# Shaping a minibinder against YtxJ

Target, the bacillithiol system redox-active protein YtxJ (possibly one domain of it): MNMTKVETIEELEVLVEKNEPYVLFKHSTTCPISHGAYTEFQAYCSEERAVPAYCLYVQDARDVSNRVAEQYSIKHESPQVLYIKDGMVVWNTSHWNIKKDALEENIK

Starting binder, 87 residues: SRLARLLDQIGQLWSEADLAEDDPAEYMRVLRRLKVRLKQALAQAQAEGNREVIRKMRVQIAQNRILRRQNRARMRRLGLEPGPDND

Structure prediction before any mutation:
């Protein structure tokens, strides 16, 4: 699986300071929509991608999830995919719109 | 379409529930609003014969019911009034 779990504020800060493109998936373990989205995101990550992929579990890392919304001035949604480039969210999608094909089309 | 709008509203409500999870009273309010929209989407999917959405809504209705019952028990343990809860 070609994705890295983010669990702490310090881990997020490394990504922010490095300021290279990345994609972040916010997973909610209590939301049925998020389970289907997770499957789609895993399928996307099953192939090698130029943009590194990360995930966080909202219930396990609520502080990180809140910090992401603050850091990038983006409304929290769950499930949510954020494509971050040049210190800003350049594309995002959520809920049932999280599909492997959409990820492939928009994260390059 | 009406079904597409309902599904979008349901997604937004699940996100709101996620944010409200640590506040039992607010969580309950969001879960109840979610219940209403889920039942509306099920009815609309049934009217359209959309088997995929019917299946998805039934799963989410079941999960919503479990979460509401768990949250009512949590509220009682914390000395909060959960209020009436219709299935």
């Amino acid at each position: 699986m070609n994705m890295t779990k983010v669990e702490t504020i310090e881990e997020l800060e490394v990504l922010v300071e490095k300021n290279e493109p990345y994609v972040l998936f916010k997973h909610s373990t209590t939301c049925p929509i998020s389970h289907g989205a997770y499957t789609e995101f895993q399928a996307y990550c099953s192939e090698e991608r130029a943009v590194p992929a990360y995930c966080l579990y909202v219930q396990d890392a609520r502080d990180v999830s809140n910090r992401v919304a603050e850091q990038y001035s983006i409304k929290h949604e769950s499930p949510q995919v954020l494509y971050i480039k040049d210190g800003m969210v350049v594309w995002n999608t959520s809920h049932w719109n999280i599909k492997k094909d959409a990820l492939e089309e928009n994260i390059k | 379409s009406r079904l597409a709008r309902l599904l979008d509203q349901i997604g937004q409500l699940w996100s709101e529930a996620d944010l409200a999870e640590d506040d039992p009273a607010e969580y309950m309010r969001v879960l109840r609003r979610l219940k209403v929209r889920l039942k509306q989407a099920l009815a609309q999917a049934q009217a359209e014969g959309n088997r995929e959405v019917i299946r998805k809504m039934r799963v989410q209705i079941a999960q919503n019911r479990i979460l509401r019952r768990q949250n009512r028990a949590r509220m009682r343990r914390l000395g909060l009034e959960p209020g009436p809860d219709n299935d």

The site consists of target loop residues, including Thr30, Cys31, Lys75 to Ser78, His95 and Trp96, together with helical residues Pro32, Ile33, Val58, Gln59 and Arg62. The binder meets it mainly with helices 1 and 3. All structures and binding effects here are computed, not measured.

Each mutant adds one binder substitution to the best design so far and is compared with that design. Only predicted improvements are carried forward.

## Trp14→Tyr

Is the predicted effect of Trp14→Tyr on affinity enhancing, neutral or detrimental? Detrimental.

Trp14, in helix 1, rests against target Cys31, Pro32 and Ile33. Tyrosine cannot be placed reliably, so its contacts are unknown, but its smaller ring may cover this nonpolar patch less well.

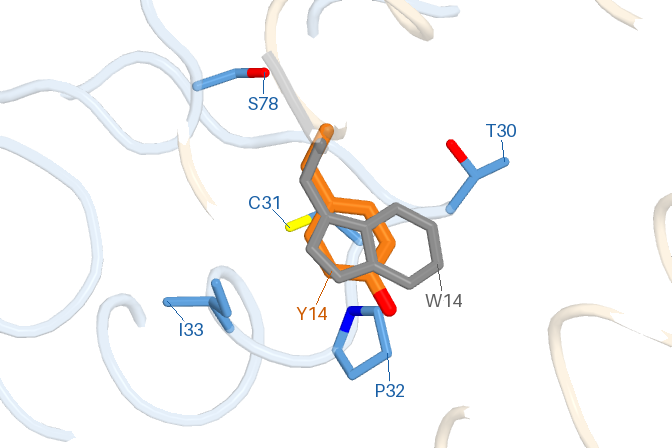
Trp14→Tyr, with the old side chain gray, the new one orange, and target residues including Cys31, Pro32 and Ile33 blue. These views use one predicted model apiece and draw its polar contacts as dashes; the text follows the consensus of the predictions, so the two can differ.

## Asp18→Leu

What is Asp18→Leu expected to do to the interaction? It loosens it.

Asp18, in helix 1, hydrogen-bonds to target Ser28, Gln59 and Ser78. Leucine lies against target Ser28, Val58 and Gln59 and keeps the backbone bond to Arg62, but its side chain cannot hydrogen-bond. That loss apparently outweighs a new bond from binder Glu21 to target Thr30.

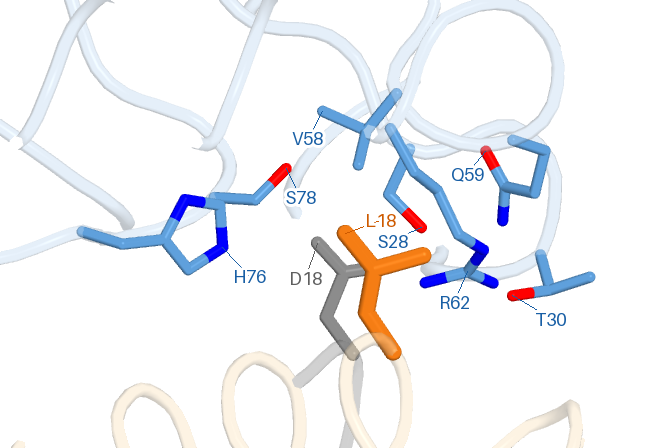
Asp18→Leu among target Ser28, Val58, Gln59, Arg62 and Ser78.

## Met57→Ile

Does the Met57→Ile mutant retain less predicted affinity than the best design so far? No, it retains about the same.

Met57, in helix 3, only grazes target Trp96, so there is probably little to lose. Isoleucine makes no lasting target contact, while binder Val59 now meets target Pro32.

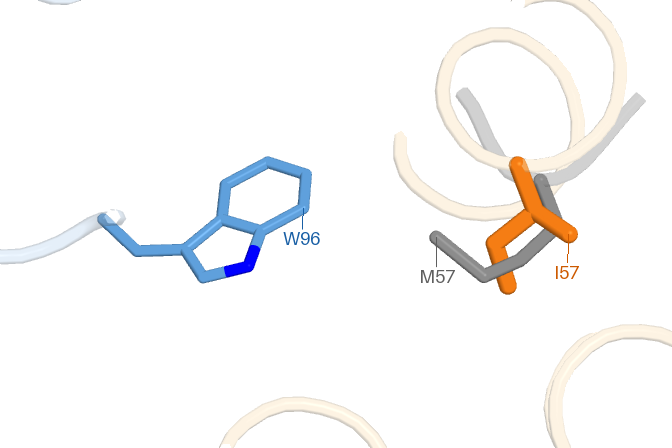
Met57→Ile near target Trp96.

## Ser15→Asn

Is Ser15→Asn computed to be favourable or unfavourable for binding? Unfavourable.

Ser15, in helix 1, touches target Glu77 and hydrogen-bonds to target His95 and the Ser78 backbone. Asparagine trades the His95 bond for one to the target's His76 backbone. Binder Asp18 also leaves target Val58, and binder Lys56 nears the like-charged target Lys99. The longer side chain may fit this spot poorly.

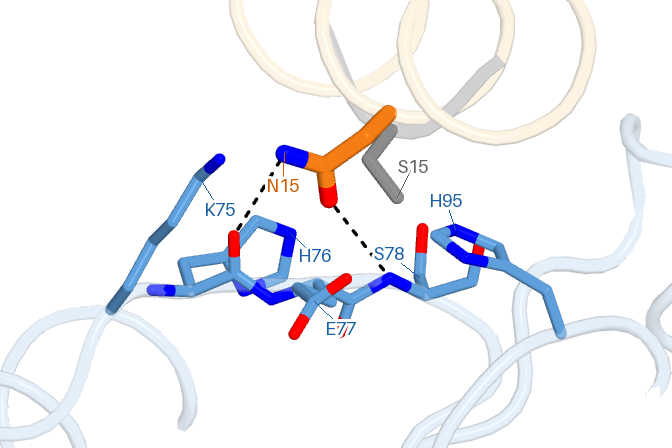
Ser15→Asn beside target His76, Glu77, Ser78 and His95.

## Met57→Val

Would Met57→Val count as affinity-maturing? No, predicted affinity stays flat.

Like isoleucine, valine gives up the faint contact with target Trp96, which again seems dispensable. Elsewhere, binder Gln60 reaches target Ile33 and binder Lys56 approaches target Lys99.

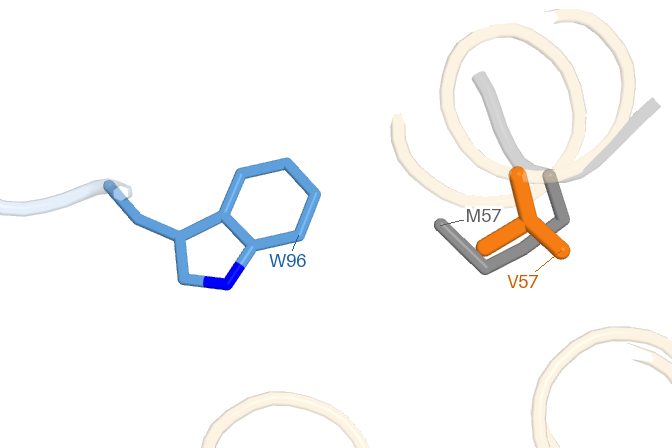
Met57→Val near target Trp96.

## Gln12→Asn

Tighter or looser modelled binding after Gln12→Asn? Neither, really.

Gln12, in helix 1, hydrogen-bonds to target Lys75 and Glu77. The shorter asparagine loses both bonds and merely brushes target His95. Those bonds seem to add little, perhaps because water can replace them.

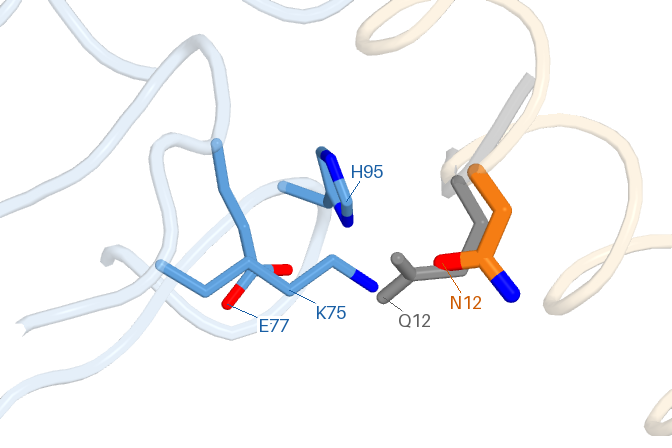
Gln12→Asn with target Lys75, Glu77 and His95.

## Ile66→Arg

Does Ile66→Arg enhance predicted affinity, leave it alone or reduce it? It enhances it, and this mutant becomes the best design so far.

Neither residue at this helix 3 position holds a contact with the target, so contacts do not explain the gain. Arginine may simply suit the binder's surface better.

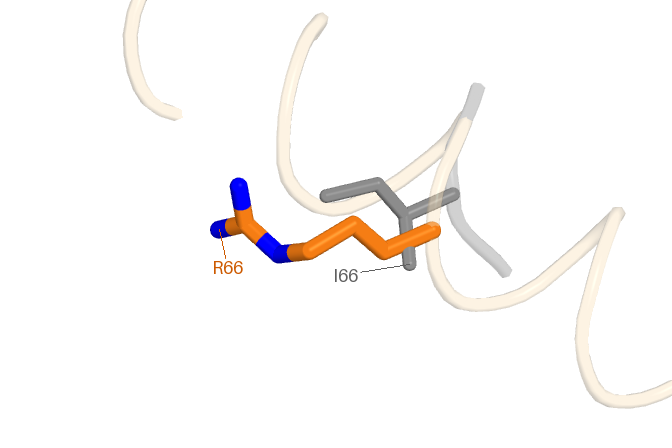
Ile66→Arg, with no target residue near enough to draw.

## Ala25→Gln

What does Ala25→Gln do to the modelled interaction? Nothing notable; it holds.

This position lies in helix 2, where neither alanine nor the longer, polar glutamine engages the target.

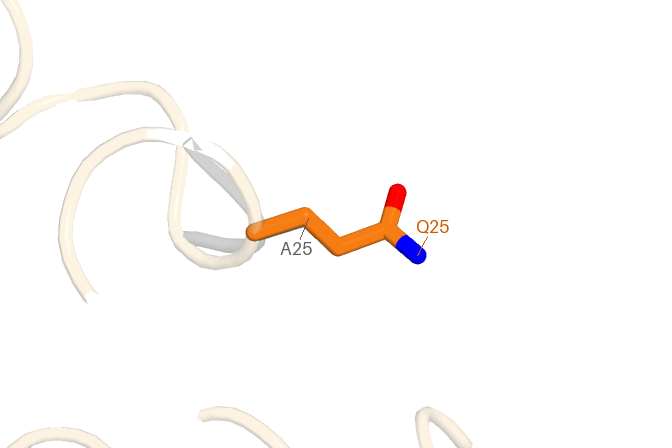
Ala25→Gln, with no target residue close enough to show.

## Leu67→His

Does the Leu67→His mutant retain less computed affinity? Yes, it retains less.

In the best design so far, Leu67 of helix 3 leans on target Thr30. Histidine keeps that contact and hydrogen-bonds to the Thr30 backbone, but binder Gln63 loses its own bond there. Exchanging one bond for another may not repay the loss of a nonpolar side chain.

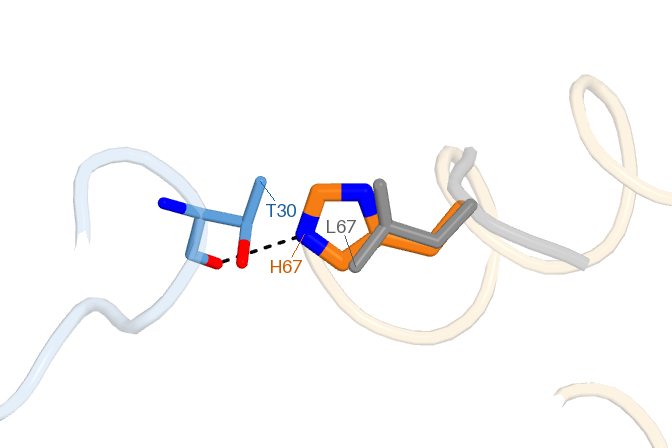
Leu67→His beside target Thr30.

## Trp14→Ile

Is Trp14→Ile favourable or unfavourable for predicted binding? Strongly unfavourable.

Isoleucine still touches target Cys31 and Ile33 but misses Pro32. New contacts from binder Val59 and Gln60, to target Pro32 and Ile33 respectively, do not compensate. Together with the tyrosine result, this suggests that the patch needs tryptophan's broad ring system.

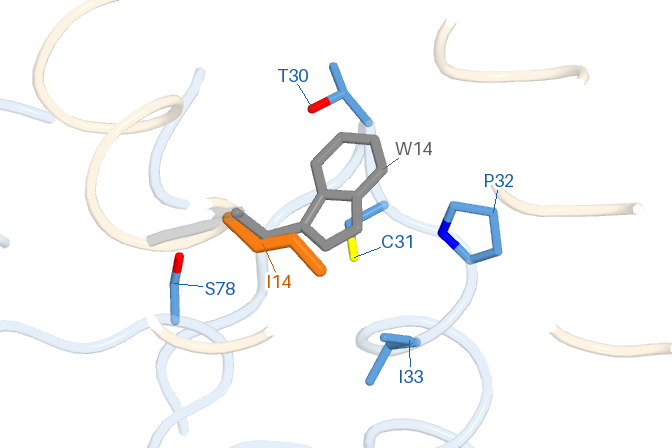
Trp14→Ile with target Cys31, Pro32 and Ile33.

## Gln60→Thr

Would Gln60→Thr be expected to mature affinity? No, it erodes it.

Both residues touch target Pro32 from helix 3, so the contacts offer no clear explanation. Threonine is shorter and branches near the backbone, which may reduce its reach or suit this stretch of helix less well.

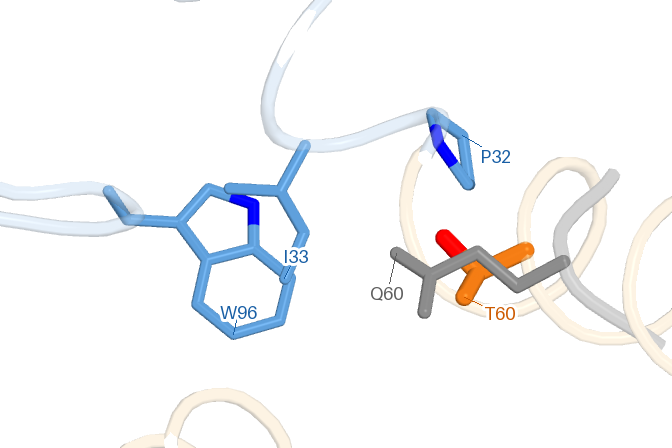
Gln60→Thr near target Pro32, Ile33 and Trp96.

## Leu7→Phe

Is binding predicted to be tighter or looser after Leu7→Phe? About the same.

Leu7, in helix 1, sits against target Trp96 and at this stage also makes a backbone hydrogen bond to it. Phenylalanine keeps the packing without the bond, suggesting that either hydrophobic side chain serves.

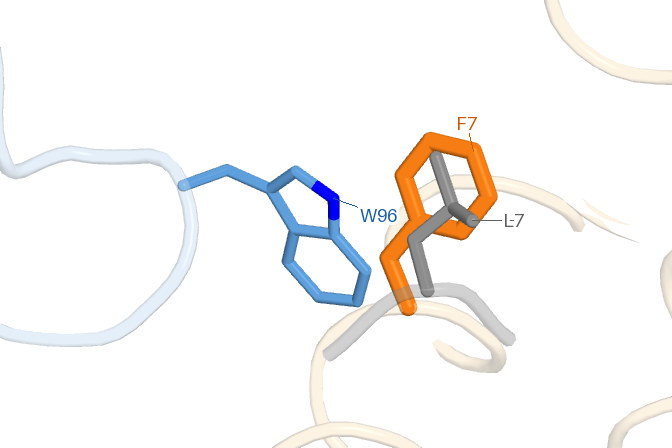
Leu7→Phe beside target Trp96.

## Ser15→Thr

Is the computed effect of Ser15→Thr enhancing, neutral or detrimental? Enhancing, so Thr15 joins Arg66 in the best design so far.

Threonine preserves serine's contact with target Glu77 and its bonds to target His95 and the Ser78 backbone, although binder Gln12 loses its bond to target Lys75. Unlike asparagine, threonine retains the hydroxyl, and its extra methyl group may fill space or steady that hydroxyl.

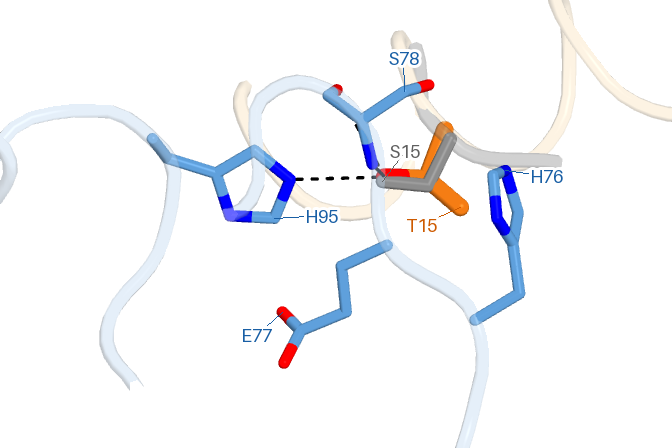
Ser15→Thr among target His76, Glu77, Ser78 and His95.

## Leu19→Lys

What does Leu19→Lys do to the interaction? It is predicted to loosen it.

Both side chains lie against target His76 from helix 1, so the contact alone does not explain the drop. Leucine's branched nonpolar tip may suit the ring better than a flexible, charged chain.

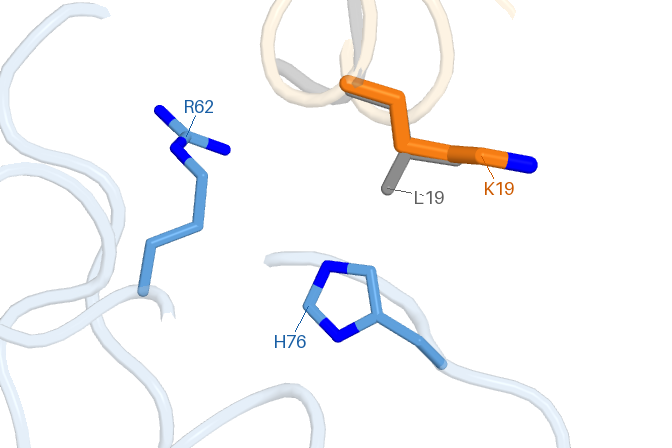
Leu19→Lys near target Arg62 and His76.

## Gln70→Arg

Does the Gln70→Arg mutant hold less predicted affinity? No, about as much.

Neither side chain keeps in touch with the target from this part of helix 3. Adding an arginine does not repeat the gain at position 66, so positive charge alone seems insufficient.

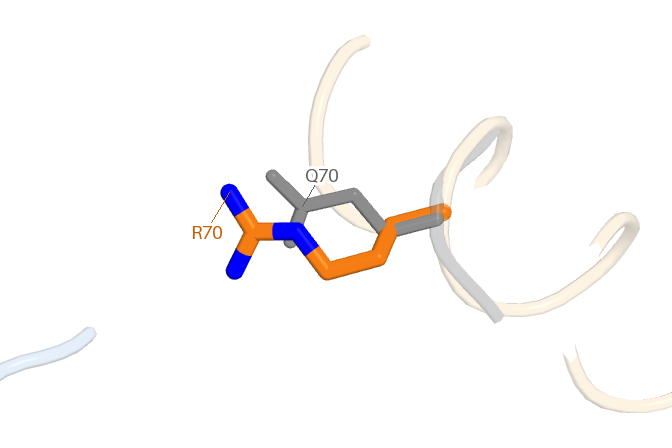
Gln70→Arg, with no target residue within drawing range.

## Gln63→Arg

Is Gln63→Arg expected to favour or disfavour binding? It disfavours it greatly.

Arginine keeps this helix 3 position's bond to the target Thr30 backbone and its contact with target Pro32. However, binder Glu21 loses its bond to target Gln59, and binder Leu67 comes away from Thr30. The bulkier residue may shift the binder's seating.

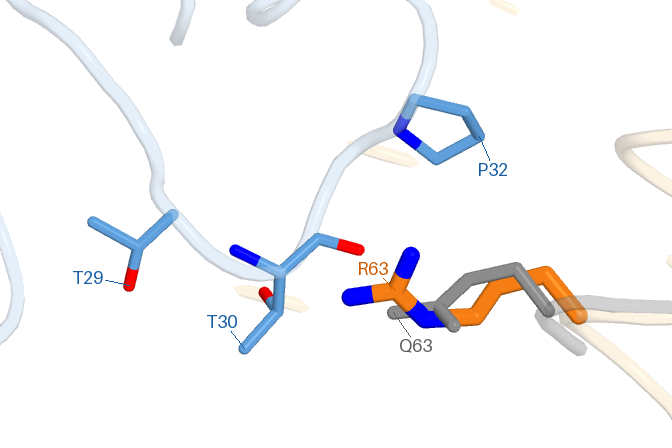
Gln63→Arg beside target Thr29, Thr30 and Pro32.

## Leu19→Pro

Would Leu19→Pro count as affinity-maturing? No, predicted affinity falls sharply.

Proline loses the contact with target His76 and only skims target Arg62, while binder Glu21 gains a bond to target Thr30. Lacking a backbone NH, proline probably also distorts helix 1, which would explain why it fares worse than lysine.

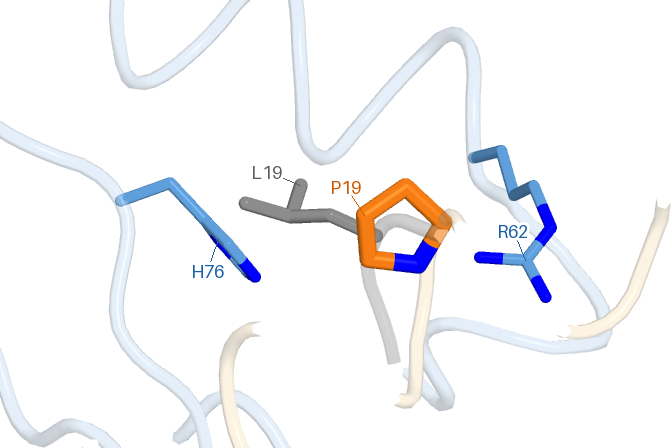
Leu19→Pro near target Arg62 and His76.

## Gly11→Tyr

Tighter or looser computed binding after Gly11→Tyr? Much looser.

Gly11, in helix 1, makes a backbone hydrogen bond to target His95. Tyrosine instead bonds to target Glu77 and Ser94 and presses against Ser94 and His95. Meanwhile, binder Leu7 and Gln60, both touching target Trp96 in the best design so far, lose hold of it. The large ring probably props the surfaces apart.

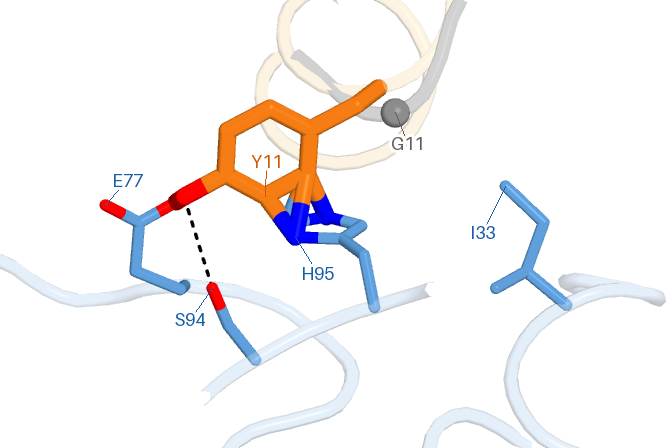
Gly11→Tyr with target Ile33, Glu77, Ser94 and His95.

## Gln60→His

Is Gln60→His enhancing, neutral or detrimental for predicted affinity? Enhancing, and it is kept.

Gln60 touches target Pro32 and Trp96; histidine retains both and adds target Ile33. Its flat ring may span this nonpolar surface better than flexible glutamine or short threonine.

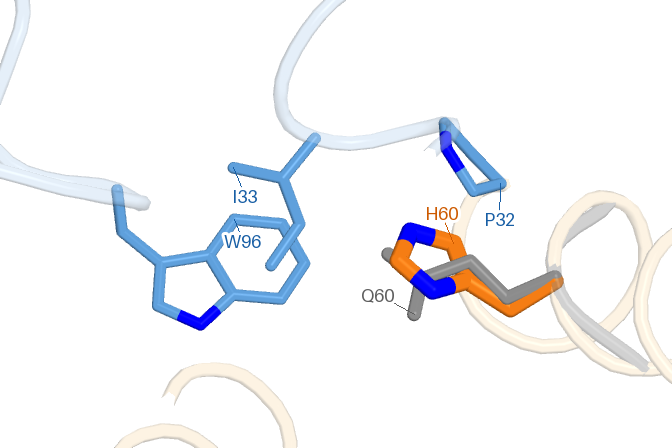
Gln60→His with target Pro32, Ile33 and Trp96.

## Ser15→Thr, Gln60→His and Ile66→Arg together

The best design overall combines these three substitutions. It is predicted to bind far better than the start, and its interface is modelled with confidence.

Final sequence: SRLARLLDQIGQLWTEADLAEDDPAEYMRVLRRLKVRLKQALAQAQAEGNREVIRKMRVHIAQNRRLRRQNRARMRRLGLEPGPDND

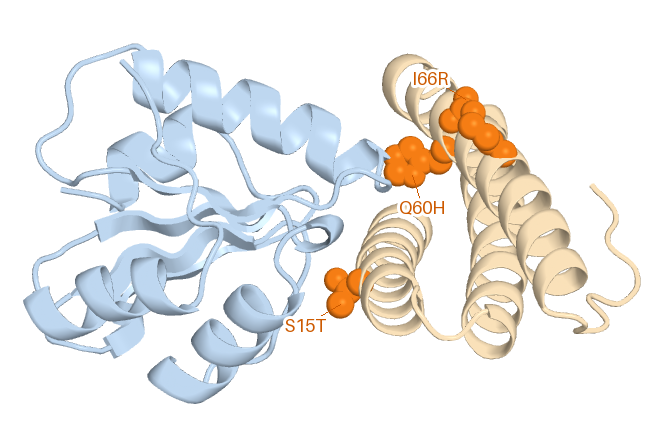
The final complex, with the target pale blue, the binder pale orange, and the Thr15, His60 and Arg66 side chains as orange spheres.

## What YtxJ wants from a binder

The predictions favour rings over the target's nonpolar patch: binder Trp14 on Cys31, Pro32 and Ile33, and binder His60 spanning Pro32, Ile33 and Trp96. Around these, they favour binder Leu19 against target His76, and binder Gln63 and Leu67 at target Thr30. Binder position 7 accepts leucine or phenylalanine against target Trp96.

On the polar side, they favour a small hydroxyl residue at binder position 15, preferably threonine, bonding to target Ser78 and His95. They also favour binder Asp18, which in the final design bonds to target His76 and Ser78 and, like binder Glu21, forms a salt bridge with target Arg62. Binder Arg66 helps for reasons the contacts do not reveal, while the substitutions tried at positions 12, 25, 57 and 70 matter little.

The predictions argue most strongly against bulk at binder position 11, a smaller aliphatic residue at 14, proline at 19 and arginine at 63. A substitution can keep or add contacts of its own and still lower predicted affinity, so the whole interface needs checking.